User: The target is a sce7726 family protein from Vibrio parahaemolyticus, possibly just one domain of it: MKEYRNEYVYKNAIAEKIVKGRHKMANVAYFTEFRVRKTIADCVVVNGCSTAYEIKTEFDTFYRLKHQLESYRQVFEKVNIVVPESKLSKLKREVDDSIGILVLTNRYTFEEVQPSSIHTDSLKHNLVFDCLNKNEIFDI

The starting binder is this nanobody: QVQLVESGGGLVRTGGSLRLSCAASGSIDSHNLMKWYRQAPGLQREWIATILSDGDILYASSVEGRFTGSRENEETVYLYLNNLEPEDTAVYYCEVIELGSNNSYWGQGTQVTVSS

Structure prediction before any mutation:
Amino acid sequence: MKEYRNEYVYKNAIAEKIVKGRHKMANVAYFTEFRVRKTIADCVVVNGCSTAYEIKTEFDTFYRLKHQLESYRQVFEKVNIVVPESKLSKLKREVDDSIGILVLTNRYTFEEVQPSSIHTDSLKHNLVFDCLNKNEIFDI
Amino acid sequence: QVQLVESGGGLVRTGGSLRLSCAASGSIDSHNLMKWYRQAPGLQREWIATILSDGDILYASSVEGRFTGSRENEETVYLYLNNLEPEDTAVYYCEVIELGSNNSYWGQGTQVTVSS
């Protein structure tokens, strides 16, 4: 069944394994399809630091990735890409070491291939704050 | 059960080279990631490289071009440290992450000291 892991499977895995499994749920906010101006981020987690997760499934290409990363770097303090293991070598050529890389395993867990760095120099202030007034806070 | 042992650290002069190794013993999932980190005194642990199960490697920009990783097999990886500078002085650690089980193991570290 691993050939049929669509984006919805990845979003649910982030909610279960990263948000609920890795945090004690002390004021964690989780959003999917988070709209900031003209950008829609697949997943965003806010816990003292805003983190975006871009999902590239087994069926996705990296054609738009550079543009997506540029947009995310203007909005979010940390940016991660989430991929299956089969995409890791191709991804290496598309991102620098400031972008986090997570792999979704066949057991639907995440392992960190490289960590994300906090990236504040290009942030446009207030964008995440404005969006938080309009979005749900993830309750535990 | 699983034991990780780093070795190959030591004292070298600026410009010198070392080869670090990380070897796992016991039963380990052949589908794994082996990651290298270092920690200088008073600093946070820094990720420096990840060796994928197929042998491909990602490097931190701080070491790319000077350090080279390699995978001998599912249980053993190397890190070749070239053109060492005093700021490379640190304890070097490996971590293995089994992708099937999500277990991770850490070694106890090996000291690298670079004198001017």

Where do they meet?

Model: Numbering is sequential along each chain, with no antibody scheme. The binder's CDR2 lies against a target helix bearing E85, L88, S89 and K92. Binder K35, W47 and T50 meet the target's E112 to P115 stretch, while CDR3 reaches target R107, T109 and E111. All structures and binding effects here are computed and would need confirming by experiment.

Each round modifies the parent, meaning the best design so far.

User: Is the S53L, L58K variant expected to keep, gain or lose binding?

Model: It is expected to lose a great deal, so the parent stays. In the parent, S53 hydrogen-bonds to target E85 and L58 rests against target K92. The variant has no reliable pose, but a lysine placed beside K92 could plausibly repel it.

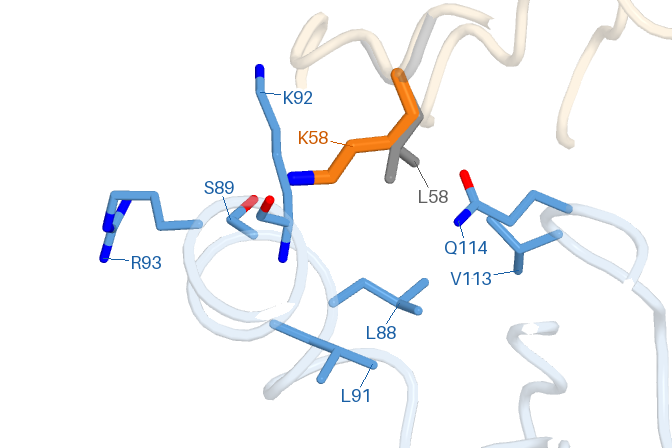
L58K on the parent's pose near target L88, K92 and V113, with the old side chain gray, the new one orange and target residues blue. In every panel, a dashed line is a polar contact in that particular model; a bond that most other predictions lack is treated as absent in the text.

User: Is L52E with L58Y expected to be affinity-enhancing or affinity-reducing?

Model: Expected to be strongly reducing, and neither substitution is kept. The parent's two leucines lie against target L88 and K92. The new contacts are uncertain, though a charged glutamate probably makes a poor neighbor for the nonpolar L88.

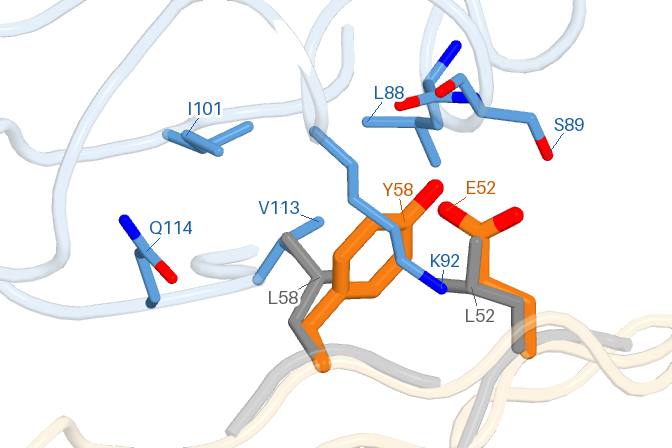
L58Y and L52E on the parent's pose, with target L88, K92 and V113.

User: Is the T50W, L99F, N102F variant a weaker or stronger partner?

Model: Much weaker by prediction, so it is dropped. The parent's T50 hydrogen-bonds to the backbone of target V113, L99 touches target E111, and N102 hydrogen-bonds to target T109. The variant cannot be placed with confidence. Three aromatic side chains may crowd these strands while sacrificing both bonds.

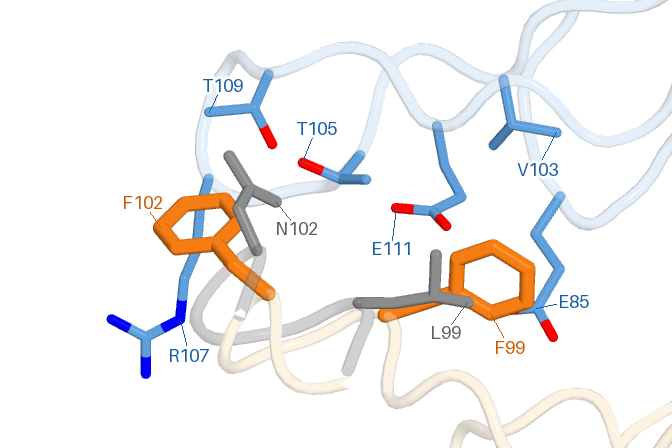
L99F and N102F with target E85, T109 and E111.

User: Would T50Y, L99Y and S101K keep, gain or lose binding?

Model: A large loss is predicted, and the parent stands. This again replaces the binder residues touching target V113 and E111, along with S101, which only grazes target R107. No dependable pose emerges. Bulk at binder positions 50 and 99 is shared with the previous round, so either could be responsible.

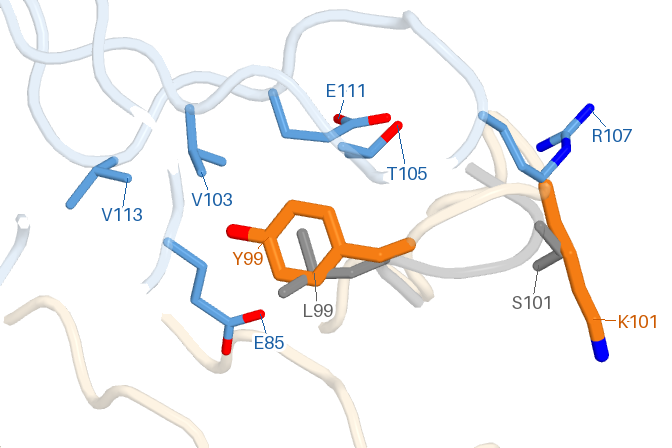
L99Y and S101K on the parent's pose, near target R107 and E111.

User: Should L33V with I97Y enhance or reduce affinity?

Model: The pair is expected to reduce it sharply and is discarded. The parent's L33 only brushes target E112 and V113, whereas I97 sits against target E111. Tyrosine may fit poorly there, but without a trustworthy pose that remains a guess.

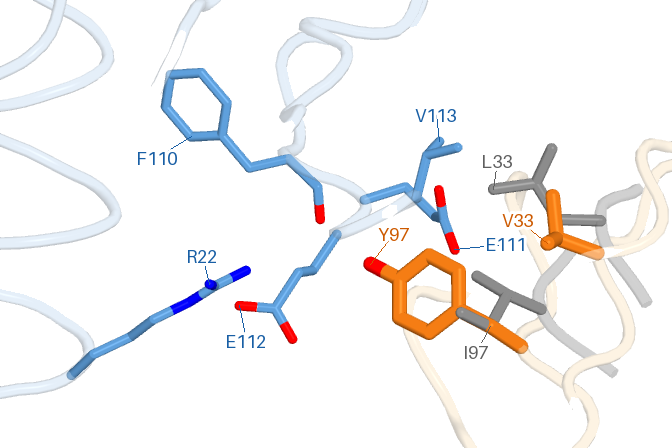
I97Y and L33V with target E111, E112 and V113.

User: Do D54L and I97R make a weaker or stronger partner?

Model: A far weaker one in the prediction, so neither carries forward. Leucine cannot make the hydrogen bond from binder D54 to target S89. Arginine might seem a natural match for target E111, which I97 touches, but there is no credible pose to support that pairing.

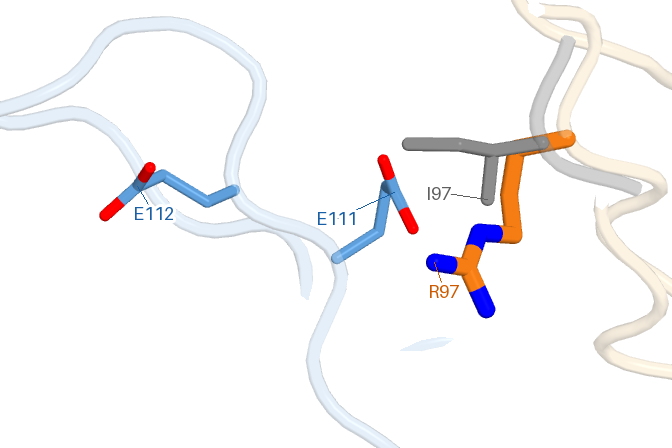
I97R with target E111 and E112.

User: Is binding likely to be kept, gained or lost with L52R, I57V and S101V?

Model: A heavy loss is expected, leaving the parent in place. Binder I57 bonds to target K92 through its backbone, which valine could also do, and S101 hardly reaches the target. The variant's placement is unresolved, but L52R is a suspect because, like L52E, it brings a charge to target L88.

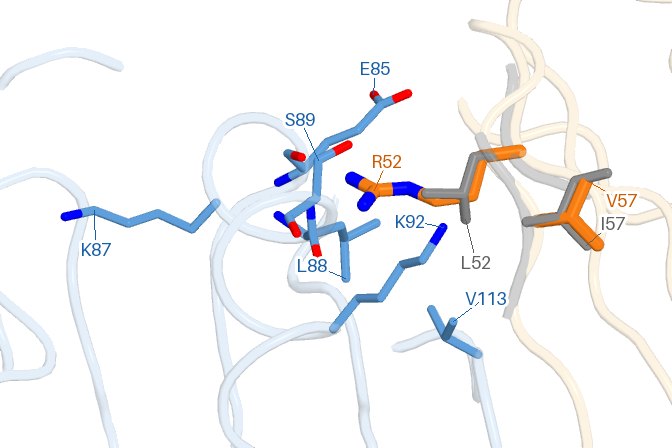
L52R and I57V on the parent's pose, with target E85, L88 and K92.

User: Are L33N, D56W and I57Y together affinity-enhancing or affinity-reducing?

Model: Predicted to be greatly reducing, so they are set aside. The parent's D56 forms a salt bridge with target K92 and a hydrogen bond with target S89. No new contacts can be trusted, but removing the negative charge facing that lysine is a plausible cost.

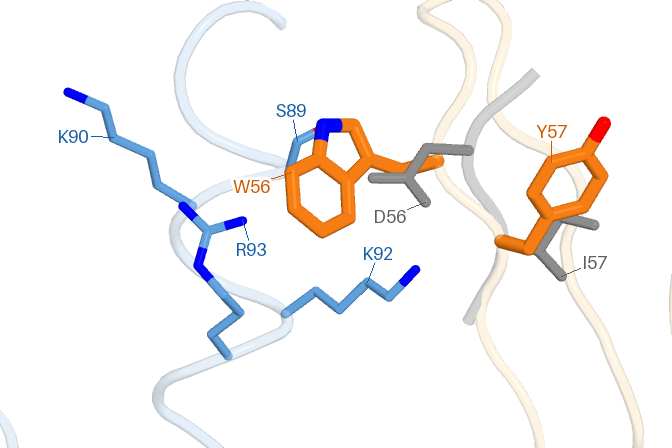
D56W and I57Y on the parent's pose, near target S89, K92 and R93.

User: Is the I57M, G100W, N102R variant weaker or stronger?

Model: Weaker, the prediction suggests, and it is not kept. The parent's G100 backbone bonds to target R107, and its N102 to target T109. Two large side chains may disturb this part of CDR3, although the variant's pose is too uncertain to tell.

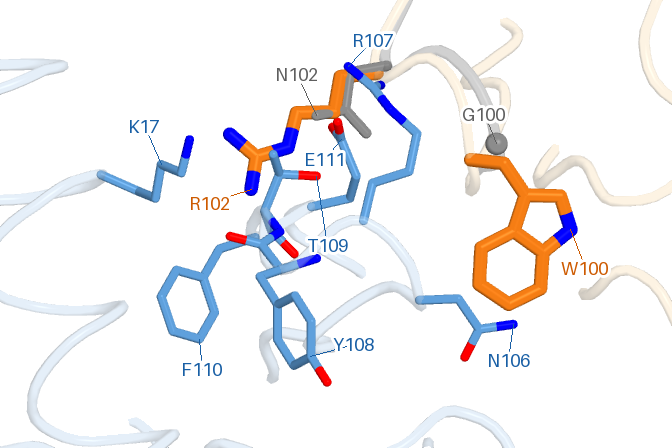
N102R and G100W on the parent's pose, with target R107, T109 and E111.

User: Does I57V with L58F keep, gain or lose binding?

Model: A large gain is predicted, and this variant becomes the parent. Binder V57 retains the backbone hydrogen bond to target K92. Where L58 leaned only on K92, F58 also reaches target L88, I101 and V113, suggesting that its ring fills a hydrophobic hollow between helix and strands. Binder G100 loses its bond to target R107. The contacts point to F58 as the source of the gain, but the two substitutions are not tested separately.

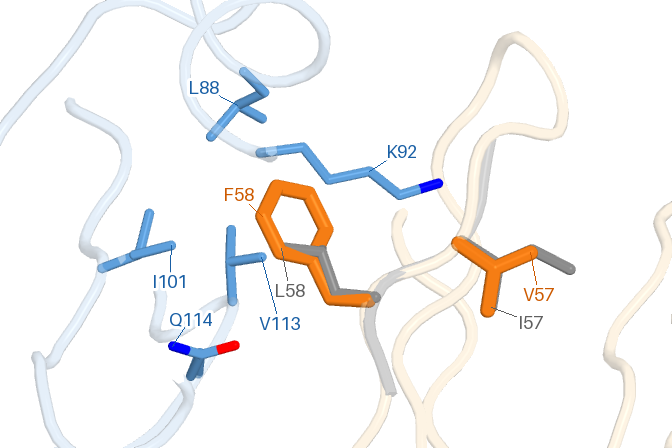
L58F and I57V with target L88, K92, I101 and V113.

User: Are K35H, S53N and V57Y expected to enhance or reduce affinity?

Model: Expected to do neither, so the parent is unchanged. In a shifted pose, binder H35 bonds to the side chain of target E112, where K35 bonded to its backbone. Binder positions 31 and 53 let go of target E85, 52 of target L88, and 57 of target K92. New packing may compensate, with binder L33 against target E111 and E112 and binder Y37 against target P115.

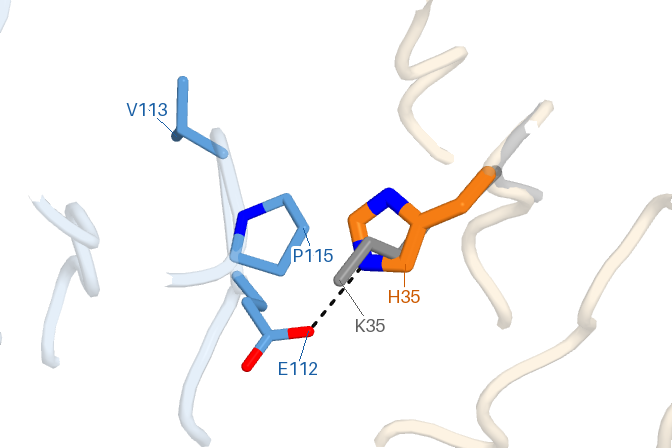
K35H near target E112, V113 and P115, with the parent laid onto the new pose.

User: Is the S53G, L99Q, S101M variant a weaker or stronger partner?

Model: Apparently neither, as modelled, and it is not adopted. The parent's L99 touches target E85 and E111. Q99 stays against E111, hydrogen-bonds to E85 and reaches target R107 through its backbone, while binder D29 gains a salt bridge to R107. However, G53 and M101 make no lasting contact, and the bonds from binder 53 and 54 to target E85 and S89 disappear. The gains and losses seem to cancel.

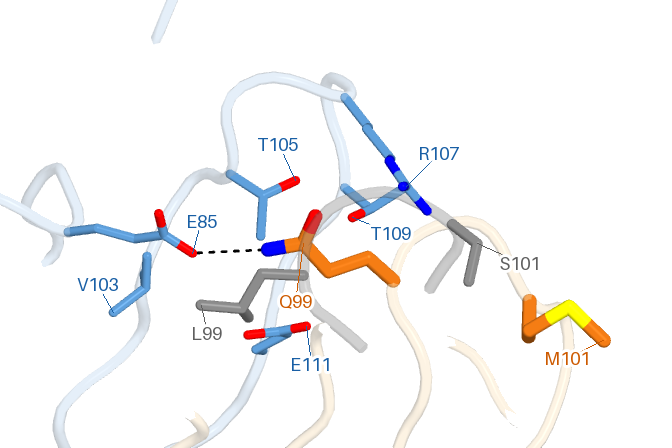
L99Q and S101M with target E85, R107 and E111.

User: Would F58W with I97Y keep, gain or lose binding?

Model: It is predicted to lose heavily, so F58 and I97 remain. Binder W58 keeps the phenylalanine's neighbors and adds target L91, V95 and Q114. Y97 still touches target E111 and adds a hydrogen bond to target T109. These richer contacts do not explain the loss. I97Y also appears in an earlier poor variant, so the tryptophan cannot be singled out.

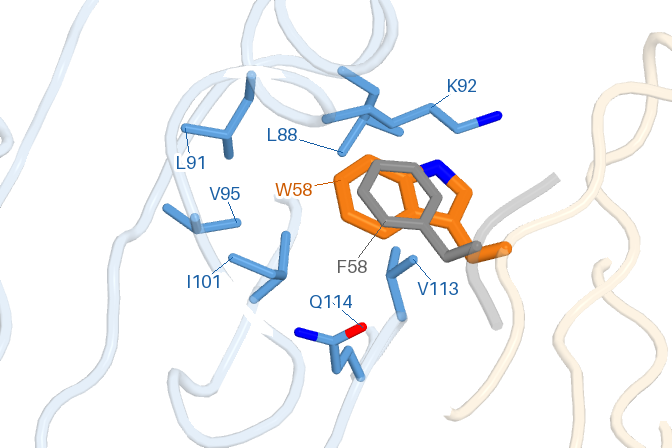
F58W among target L88, L91, K92, V95, I101 and V113.

User: Is L33G with S53Y expected to be affinity-enhancing or affinity-reducing?

Model: Expected to be reducing, so both are left behind. The parent's L33 skims the target's strands and its S53 bonds to target E85, but neither replacement stays in touch with the target. The pose moves, parting binder H31 from target E85 and binder L52 from target L88. A similar loss of contacts is tolerated in the K35H variant, so it only partly explains the result.

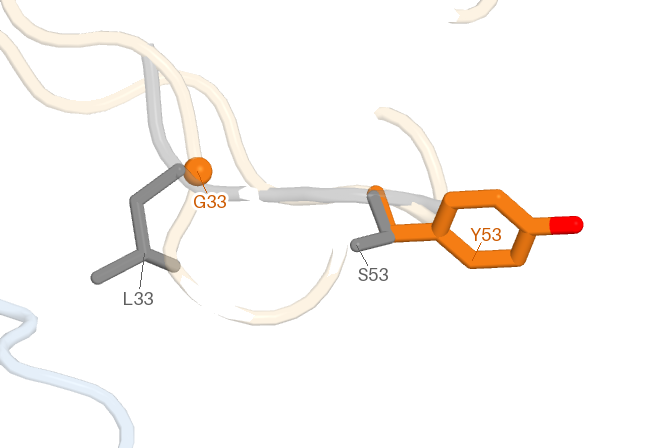
L33G and S53Y with the parent laid onto the new pose, and no target residue near enough to be drawn.

User: Is the S53R, D56Y, F58M variant a weaker or stronger partner?

Model: Far weaker, as computed, and the parent holds. It replaces the serine bonded to target E85, the aspartate paired with target K92 and the ring in the hollow. No convincing pose is found. Giving up the salt bridge and the ring together may undermine CDR2's hold on the helix.

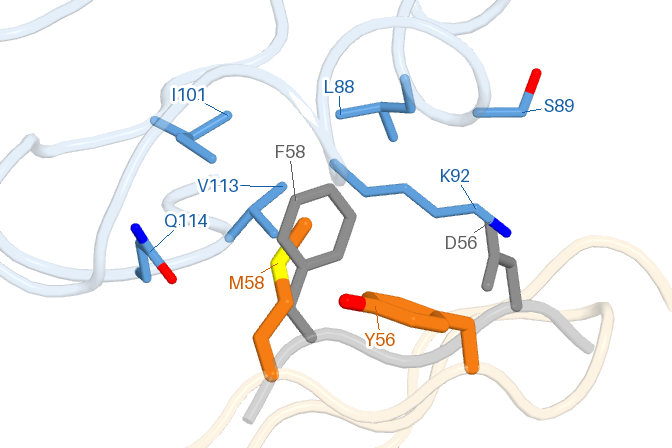
F58M and D56Y with target L88, S89, K92 and V113.

User: Do V57A, F58N and G100D keep, gain or lose binding?

Model: They are predicted to roughly keep it, which leaves the parent as it is. In an altered pose, binder N58 gives up the ring's contacts with target L88 and I101 but hydrogen-bonds to target K92, Q114 and the V113 backbone. A57 loses the backbone bond to K92, while D100 forms a salt bridge with target R107. Binder H31 moves from target E85 to R107 and T109. These polar contacts may offset the missing ring.

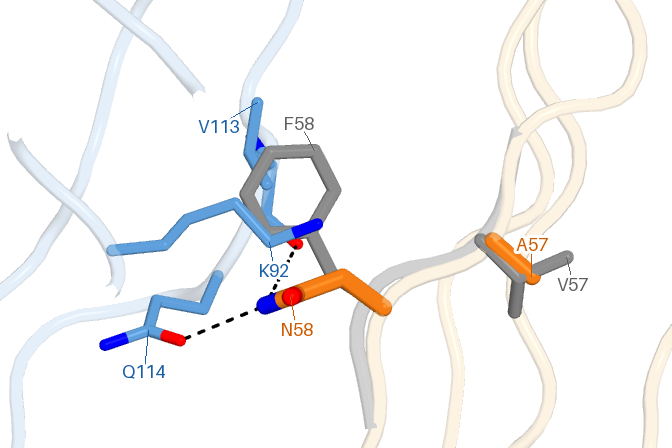
F58N and V57A near target K92, V113 and Q114, with the parent laid onto the new pose.

User: Are H31N, G100N and S104H expected to enhance or reduce affinity?

Model: Expected to enhance it, and all three are carried forward. Binder N31 keeps the histidine's hydrogen bond to target E85, though not its packing, and binder S53 loses its own bond to E85. N100 restores the backbone bond to target R107. H104 lies against target E111 and hydrogen-bonds to it, where serine has no stable contact. A broader polar grip by CDR3 is a plausible cause, but no single substitution can be credited.

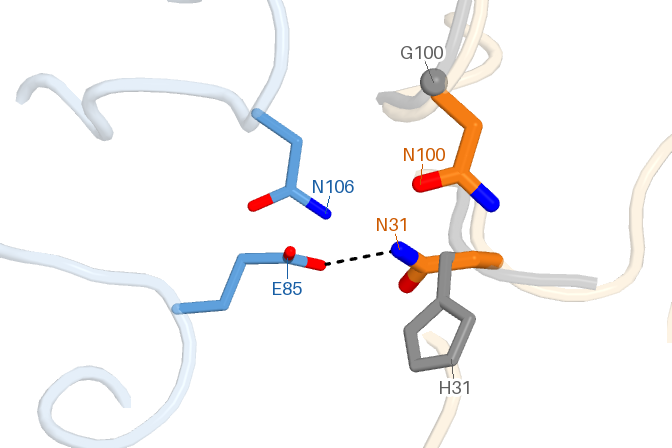
H31N and G100N with target E85 and N106.

User: Which design is best overall?

Model: The one carrying H31N, I57V, L58F, G100N and S104H: QVQLVESGGGLVRTGGSLRLSCAASGSIDSNNLMKWYRQAPGLQREWIATILSDGDVFYASSVEGRFTGSRENEETVYLYLNNLEPEDTAVYYCEVIELNSNNHYWGQGTQVTVSS

It is predicted to bind far better than the starting nanobody, with moderate confidence in the modelled interface.

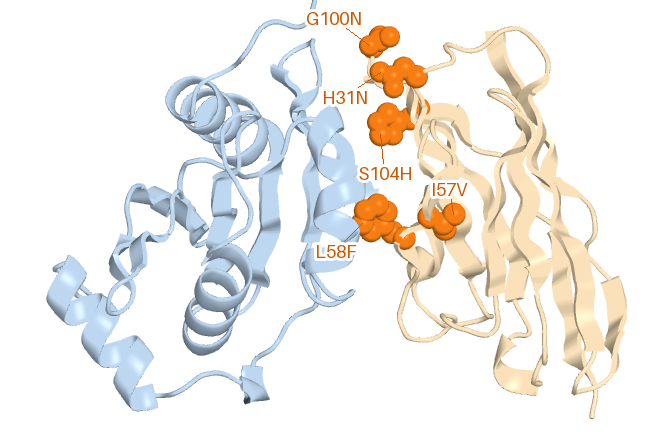
The final complex, with the target pale blue, the binder pale orange and the side chains that differ from the start as orange spheres.

User: What does this target want from a binder?

Model: The predictions favor a CDR2 that mixes packing with polar anchors. Phenylalanine at binder 58, alongside V57, sits against target K92, I101 and V113, although asparagine is tolerated in one combination. Binder 52 seems to need a nonpolar side chain for target L88, while aspartates at 54 and 56 serve target S89 and K92.

Along the target's strands, they favor keeping binder K35 for target E112, W47 for Q114 and P115, a small hydrogen-bonding T50 for V113, and aliphatic I97 beside E111. Modest polar side chains suit the rim, with binder N31, N100, N102 and H104 meeting target E85, R107, T109 and E111 respectively.

The predictions disfavor variants with a charge at binder 52, lysine at 58, arginine at 97, or aromatic residues at 50, 56, 97 or 99. Every round combines substitutions, so each of these preferences is an inference.